Antibody Fv designs against the peroxide-responsive repressor PerR

The starting design is an antibody Fv that sits across two helices and a neighbouring strand of PerR from Eubacteriales. All structures here are models of the target with its binder, and all outcomes are predicted from them, not measured.

Target sequence: MKYSRQRRLILDIVKSNPVHPTAEWVYQQAREEMPSIGIATVYRNLNALSNIGEIERISSADGIDRFDGNAAEHYHMQCCKCGKLIDLKAKDTAALEELRKVINTTFDVAGEDITVTTTLLRGVCDKCADTKN

Starting design: VH: EVQLQESGPSLVKPSQTLSLTCSVTGDSITYNWWSWIRKFPGNKLEYMGYINPGGKTYYHPSLKSRISITRDTSKNQYYLQLNSVTTEDTATYYCASGFGYVWGAGTTVTVSS VL: DIVLTQSPATLSVTPGDSVSLSCRASQSVDIGLHWYQQKSHESPRLLIKYASDRISGIPSRFSGSGSGTDFTLSINSVETEDFGMYFCQQLEVLPHTFGGGTKLEIK

Modelled complex:
Amino acid sequence: MKYSRQRRLILDIVKSNPVHPTAEWVYQQAREEMPSIGIATVYRNLNALSNIGEIERISSADGIDRFDGNAAEHYHMQCCKCGKLIDLKAKDTAALEELRKVINTTFDVAGEDITVTTTLLRGVCDKCADTKN
Amino acid sequence: EVQLQESGPSLVKPSQTLSLTCSVTGDSITYNWWSWIRKFPGNKLEYMGYINPGGKTYYHPSLKSRISITRDTSKNQYYLQLNSVTTEDTATYYCASGFGYVWGAGTTVTVSS
Amino acid sequence: DIVLTQSPATLSVTPGDSVSLSCRASQSVDIGLHWYQQKSHESPRLLIKYASDRISGIPSRFSGSGSGTDFTLSINSVETEDFGMYFCQQLEVLPHTFGGGTKLEIK
């Protein structure tokens, strides 16, 4: 789905940030490219992107929201021996976030960030590994 | 927890420069917006200006010839300087995060000969 | 400068009453409006950010609504601790101007 220029810019800022930025930080960055953008536009687009699952809104007790560009990622492994498709679950969310950063810094594609929606890996499941040994 | 505290003189003579310090604890001032706001007798609030994370400033047009907002990230402090004060500058001065999430306690400054 | 007009200037109520405070902007500020409470001898406290988002820790009896030029702060069942000044501030257009305030006082 095609986003407006403003929404694309806001999404790119959130996804490229190594920490979970505030709306006000995103606003400062957005103004460098779009000097006329308002804070209300930034806040509204961050909420819209969160509502559709492109980013995650993290609320804190002090009332300051932060936004995580790494919303939901799915990893699957297909066993090379038996063909079973296994859902892979990350040990924790910090590990998954670091993996996403490595993916985005490892590959150079023409002007676009790599978005992980579904990734298929190949390996040997626990059952097949035991029988082979 | 982020906390802000204003410090500076409570009495300034007309034509002199008002200098205030805001000390910030609980967070680094480098990555946020920081503002000065004043409240006049009669409960009127005036937004004076800010310094943003990039170190750039904005000043209210009515003050632009006399105001300066600066920061010292090594001390975690930011500053207000208001030149050529008059009795109309008598107010309670607040430092605040730039979008109003946290405010200092305020410091009352009287401009009087 | 965007002028914010708050009404009424003073609102006298008995604890338990429900009230609405108005803030009207001279031009659209979208949702870029905050509501503050300021009690005697205290600094302002942010209640509602971006027209309707209540700050964590603020009692649920406070709510905000509106967009564009017309905004409302509602307090359902006023408590004795709620008396004081209420200010709106717009943050869409520099300078980030404040309204003149509404004083909520005991009847």

Numbering runs sequentially along each chain, not by an antibody scheme. The heavy chain loops cover the target helix bearing Glu24, Trp25, Tyr27 and Gln28. The light chain lies along the helix bearing Ile39, Ala40, Tyr43 and Arg44. Both chains reach the target strand that begins at Gly63. This design is the first lead, and each new design is built on the current lead and compared with it.

Design 1. Light aspartate 30 changes to leucine. The aspartate, in CDR-L1, rests against target Ala40 and forms a salt bridge with target Arg44. Computed binding goes down sharply, and the starting design remains the lead. Leu30 keeps the Ala40 contact but has no charge to offer the arginine, so the lost salt bridge probably explains much of the drop.

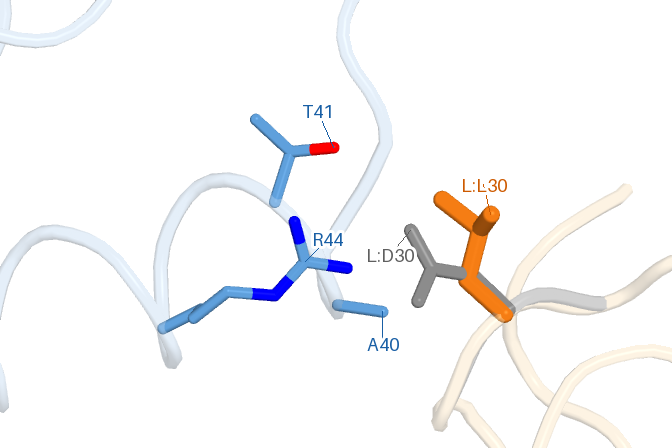
Light aspartate 30 (gray) to leucine (orange) beside target Ala40, Thr41 and Arg44 (blue), with the old binder overlaid on the new pose. Each close-up shows one of several predicted models, with close polar atoms joined by dashes; the discussion ignores those that don't recur across predictions.

Design 2. Light glycine 32, a CDR-L1 residue that only grazes target Ala40, changes to alanine. Computed binding goes up, making this the current lead. Ala32 brushes both Ile39 and Ala40 of the target, while light Glu92 loses its packing against target Gly38. The added methyl may fill a small gap or steady the loop, though such faint contacts cannot settle the reason.

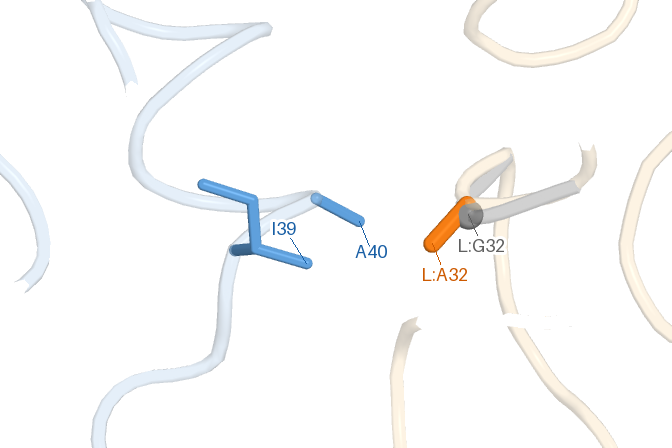
Light glycine 32 to alanine near target Ile39 and Ala40, with the old binder overlaid on the new pose.

Design 3. Heavy glycine 26 changes to aspartate, light alanine 32 to leucine, and light lysine 49 to serine. Gly26 skims target Cys82, and Ala32 skims target Ile39 and Ala40. Lys49, in the framework, hydrogen-bonds to the backbone of target Gly63 and pairs with target Asp65. Computed binding goes down steeply, and the changes are dropped. The model finds no reliable placement for the binder. Crowding by leucine and loss of the lysine's charge are both plausible, but no single change can be blamed.

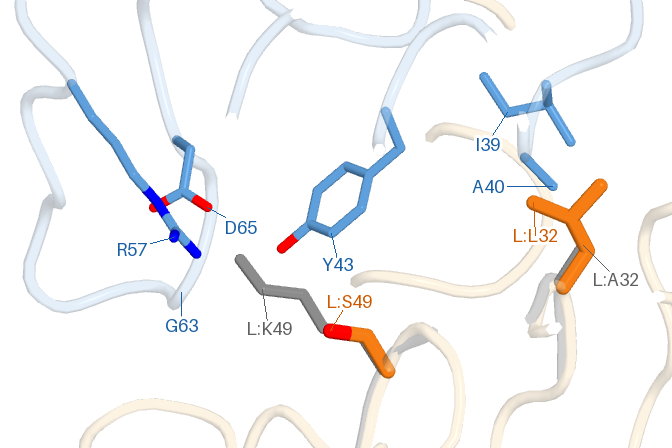
Light alanine 32 to leucine and lysine 49 to serine, overlaid on the earlier pose near target Ile39, Ala40, Gly63 and Asp65.

Design 4. Heavy serine 28 changes to asparagine, light isoleucine 31 to proline, and light aspartate 53 to asparagine. Ser28 lies at the edge of contact with target Cys82, Ile31 leans on target Ala40, and Asp53 both touches and hydrogen-bonds to target Tyr43. Computed binding goes far down, leaving design 2 in the lead. The pose is too uncertain to read contacts from. Proline could distort CDR-L1, although its effect is not separated from the others.

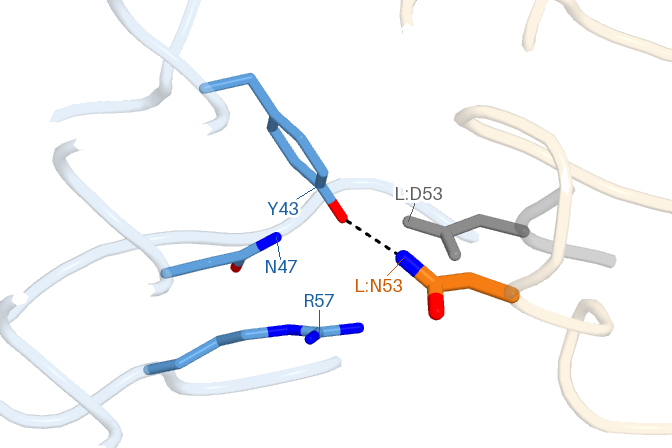
Light aspartate 53 to asparagine, with target Tyr43, Asn47 and Arg57.

Design 5. Light aspartate 30, which touches target Ala40 and pairs with target Arg44, changes to proline. Computed binding goes down, so the aspartate stays. Pro30 still meets Ala40, and light Ile31 now lies against Arg44. As with leucine, nonpolar contact does not seem to make up for the salt bridge.

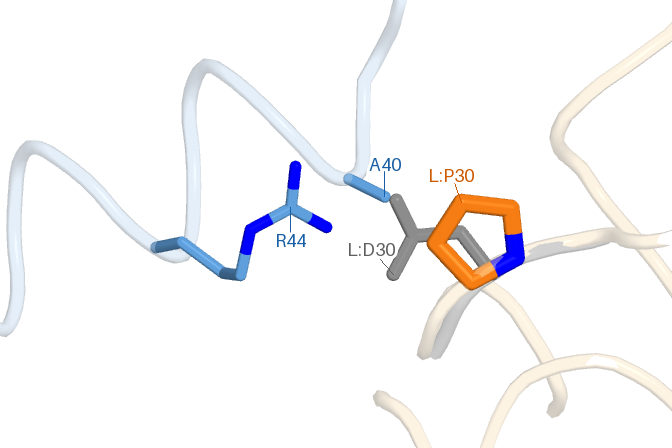
Light aspartate 30 to proline, next to target Ala40 and Arg44.

Design 6. Heavy glycine 26 changes to glutamate, light lysine 49 to tyrosine, and light glutamate 92 to arginine. Gly26 is marginally in contact with target Cys82, Lys49 holds target Gly63 and Asp65, and Glu92 hydrogen-bonds to the backbone of target Ala40. The result is a large fall in computed binding, and nothing is kept. No dependable pose emerges. Like design 3, this one removes Lys49 and makes heavy position 26 acidic, so either could contribute, as could the charge reversal at light position 92.

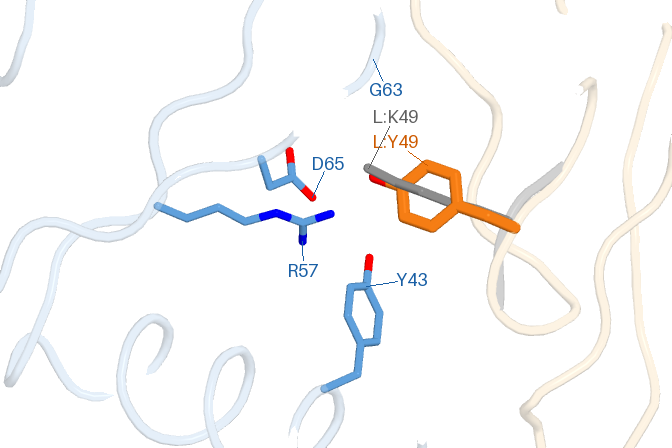
Light lysine 49 to tyrosine, overlaid on the earlier pose near target Tyr43, Arg57, Gly63 and Asp65.

Design 7. Heavy tryptophan 33 changes to phenylalanine and heavy glycine 54 to aspartate. Trp33, in CDR-H1, covers target Glu24, Tyr27 and Gln28 and hydrogen-bonds to the Glu24 backbone. Gly54, in CDR-H2, just reaches Gln28. Computed binding goes up, and both changes pass into the current lead. Phe33 gives up the hydrogen bond and Tyr27 but lies against Glu24, Trp25 and Gln28, while Asp54 also meets Trp25. Heavy Asn52 gains a hydrogen bond to Gln28, and heavy Val2 and Val102 reach target Asp62. Heavy Phe99 leaves Tyr27, and light Tyr50 loses its bond to Glu24. The smaller ring may let the heavy chain settle differently on the helix, but the credit belongs to the pair.

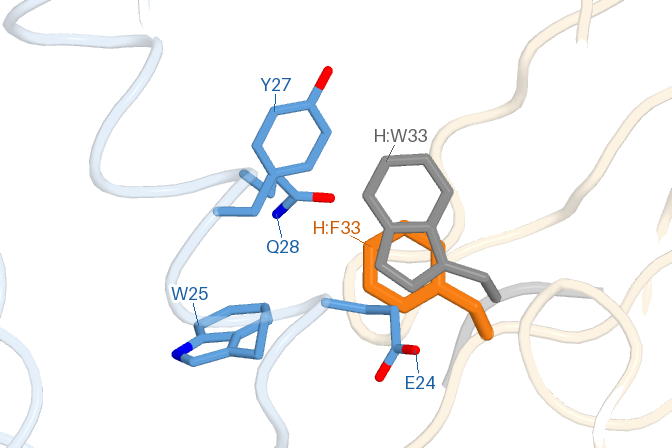
Heavy tryptophan 33 to phenylalanine, with target Glu24, Trp25, Tyr27 and Gln28.

Design 8. Heavy tyrosine 31 changes to serine, light leucine 91 to isoleucine, and light leucine 94 to glutamate. Tyr31 by now only brushes target Thr22 and Lys84. In CDR-L3, Leu91 sits against target Ile39, and Leu94 has no lasting contact. With these changes computed binding goes up, and all are carried forward as the current lead. Ser31 hydrogen-bonds to target Arg66, Ile91 keeps the Ile39 contact, and Glu94 forms a salt bridge with target Arg31. Heavy Tyr50 gains a bond to target Gln28, while heavy Phe99 and light Tyr50 come off Ile39 and heavy Ser28 loses a backbone bond to target Cys82. The new polar contacts plausibly outweigh these losses.

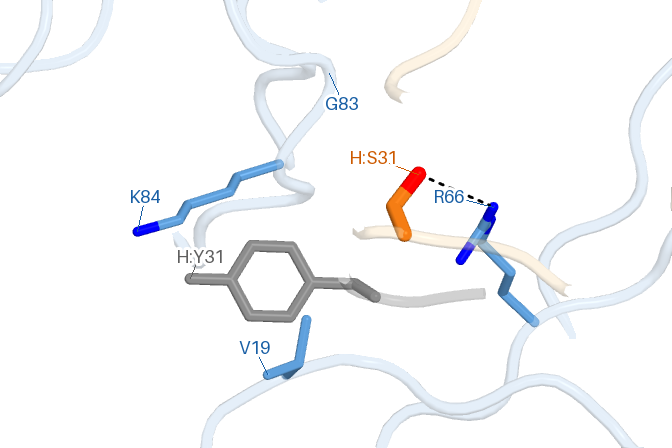
Heavy tyrosine 31 to serine, with target Val19, Arg66, Gly83 and Lys84.

Design 9. Heavy serine 31, which bonds to target Arg66 through both backbone and side chain, changes to asparagine. Computed binding holds about level, and the lead keeps serine. Asn31 retains only the backbone bond, suggesting that the side-chain bond adds little.

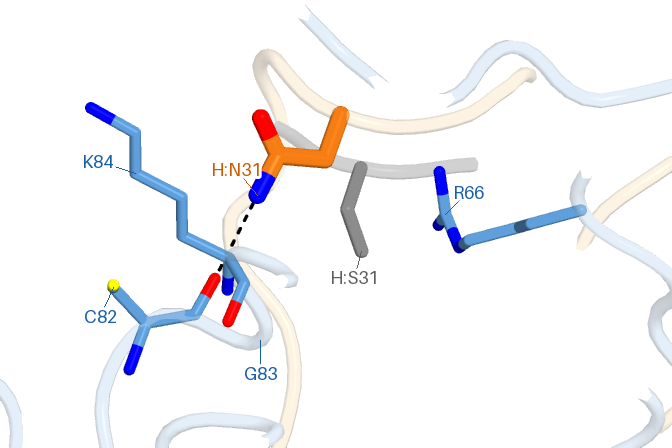
Heavy serine 31 to asparagine, near target Arg66, Cys82, Gly83 and Lys84.

Design 10. Heavy serine 31 changes to threonine, heavy phenylalanine 33 to leucine, and light alanine 32 to valine. On the target, Ser31 bonds to Arg66, Phe33 spans Glu24, Trp25 and Gln28, and Ala32 grazes Ile39 and Ala40. Computed binding goes down by a wide margin, and design 8 stays ahead. Thr31 preserves the Arg66 bonds, but Leu33 reaches only Glu24, and heavy Asn52 loses its bond to Gln28. Val32 presses more fully on Ile39 and Ala40, while light Ile31 lifts off Ala40. Losing the ring and crowding the light chain are both possible causes.

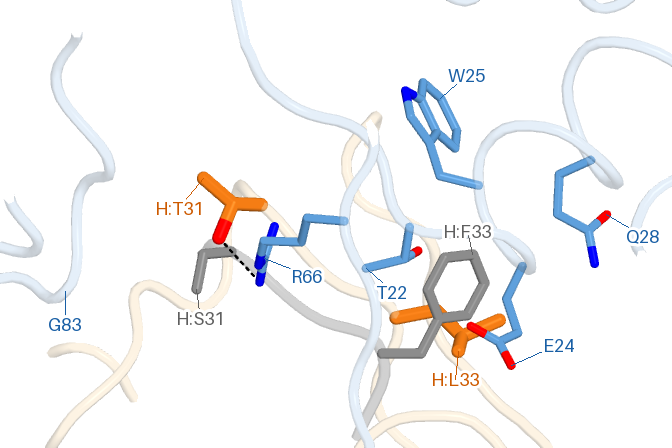
Heavy phenylalanine 33 to leucine and serine 31 to threonine, with target Glu24, Trp25, Gln28 and Arg66.

Design 11. Heavy threonine 30 changes to methionine, heavy proline 53 to methionine, and light aspartate 30 to tryptophan. Thr30 makes no consistent contact, Pro53 rests on target Trp25, and Asp30 meets target Ala40 and Arg44. Computed binding goes down, and the lead is unchanged. Met30 stays clear of the target, Met53 keeps Trp25, and light Trp30 keeps Ala40 without the salt bridge. That loss fits designs 1 and 5, though heavy Val2 also leaves target Asp62 and heavy Asn52 loses its bond to target Gln28.

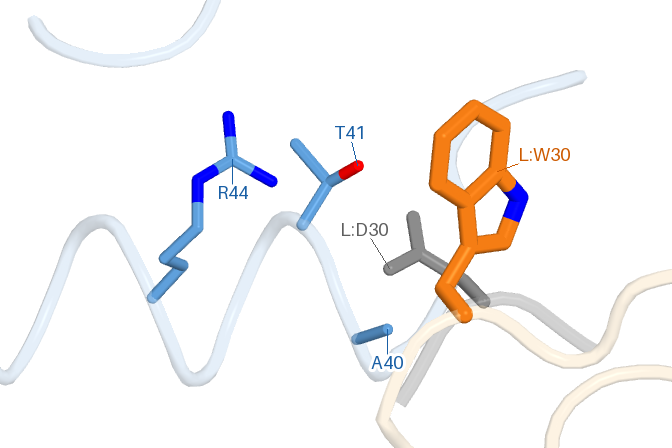
Light aspartate 30 to tryptophan, beside target Ala40, Thr41 and Arg44.

Design 12. Heavy serine 28, which has no regular target contact in the current lead, changes to arginine. There is little movement in computed binding, and the change is not kept. Arg28 finds no steady partner either, as might be expected at the interface's rim.

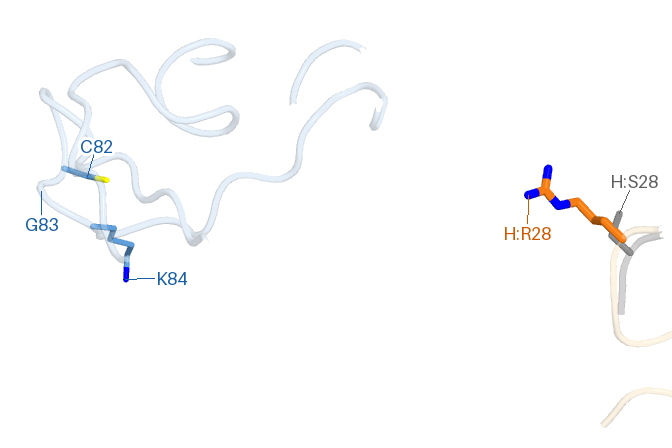
Heavy serine 28 to arginine, with target Cys82, Gly83 and Lys84.

Design 13. Heavy serine 31, hydrogen-bonded to target Arg66, changes back to tyrosine. Computed binding stays about the same, so serine remains. Tyr31 keeps the backbone bond and lays its ring against target Val19. This suggests that the gain in design 8 owes more to the light chain changes than to the serine.

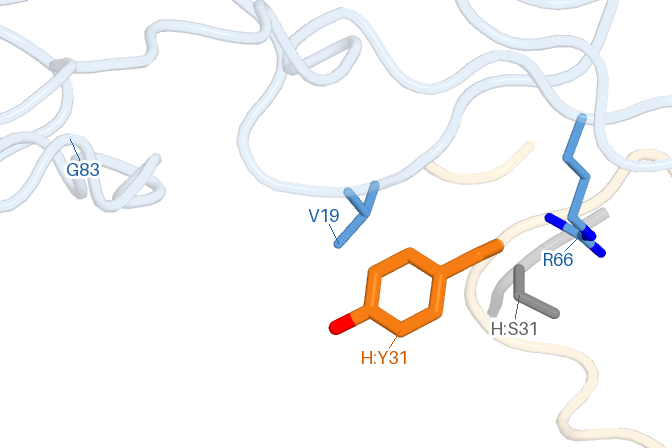
Heavy serine 31 to tyrosine, with target Val19, Arg66 and Gly83.

Design 14. Light aspartate 53 changes to leucine. The aspartate, in CDR-L2, lies against target Tyr43 and hydrogen-bonds to it. Computed binding is essentially unchanged, as is the lead. Leu53 keeps the packing without the hydrogen bond, and heavy Val2 loses a backbone bond to target Asp62. Nonpolar contact with the tyrosine ring apparently serves about as well here.

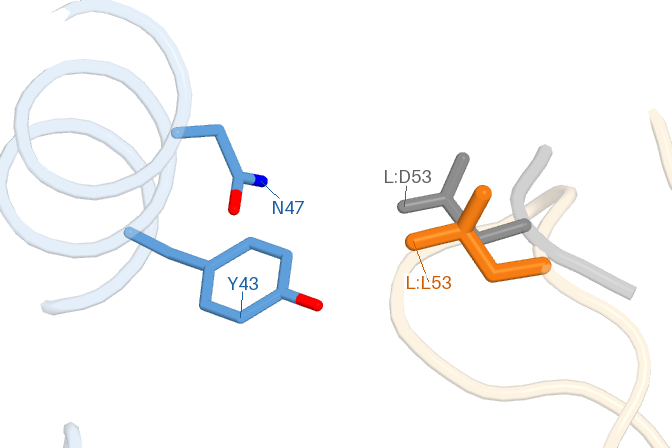
Light aspartate 53 to leucine, beside target Tyr43 and Asn47.

Design 15. Heavy serine 28 changes to arginine, heavy asparagine 52 to leucine, and light alanine 32 to arginine. Ser28 has no steady partner, Asn52 hydrogen-bonds to target Gln28, and Ala32 lightly touches target Ile39 and Ala40. Computed binding goes down heavily, and the changes are discarded. The binder's position cannot be modelled with confidence. Since Arg28 alone makes little difference, suspicion falls on Leu52, whose side chain cannot hydrogen-bond, and on the bulky, charged Arg32.

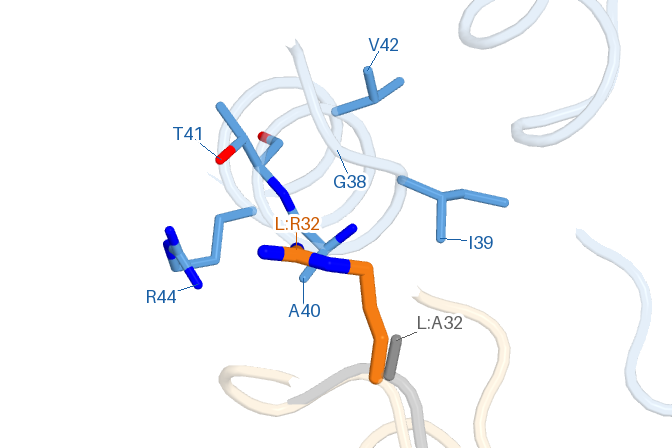
Light alanine 32 to arginine, overlaid on the earlier pose near target Gly38, Ile39, Ala40 and Arg44.

Design 8 is the best overall, with a confidently modelled interface and computed binding far above the start. It carries heavy Ser31, Phe33 and Asp54 and light Ala32, Ile91 and Glu94.

Final design: VH: EVQLQESGPSLVKPSQTLSLTCSVTGDSITSNFWSWIRKFPGNKLEYMGYINPDGKTYYHPSLKSRISITRDTSKNQYYLQLNSVTTEDTATYYCASGFGYVWGAGTTVTVSS VL: DIVLTQSPATLSVTPGDSVSLSCRASQSVDIALHWYQQKSHESPRLLIKYASDRISGIPSRFSGSGSGTDFTLSINSVETEDFGMYFCQQIEVEPHTFGGGTKLEIK

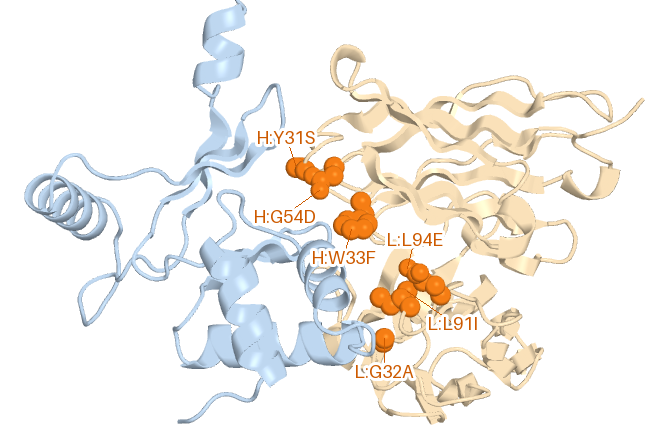
The final complex, with the target pale blue, the binder pale orange and side chains that differ from the start as orange spheres.

For this target, the predictions favor an acid at light position 30 facing target Arg44, since every uncharged replacement tried comes with lower computed binding. They also favor alanine at light position 32, beside target Ile39 and Ala40. Larger residues there appear only in much poorer designs, though always alongside other changes.

On the other target helix, the favored arrangement has an aromatic ring at heavy position 33 across Glu24, Trp25 and Gln28, with heavy Pro53 and Asp54 against Trp25. Heavy Tyr50 and Asn52 give Gln28 polar partners, heavy Phe99 and Tyr101 hold Glu24, and light Glu94 pairs with target Arg31. Light Lys49 supplies a positive charge for target Asp65, and light Ile91 gives target Ile39 a nonpolar neighbour. None of these is tested alone.

Heavy positions 28 and 31 and light position 53 tolerate quite different side chains. The predictions argue mainly against removing the charge at light position 30 and, less certainly, against adding bulk at light position 32 or giving up light Lys49, heavy Asn52 or the ring at heavy position 33.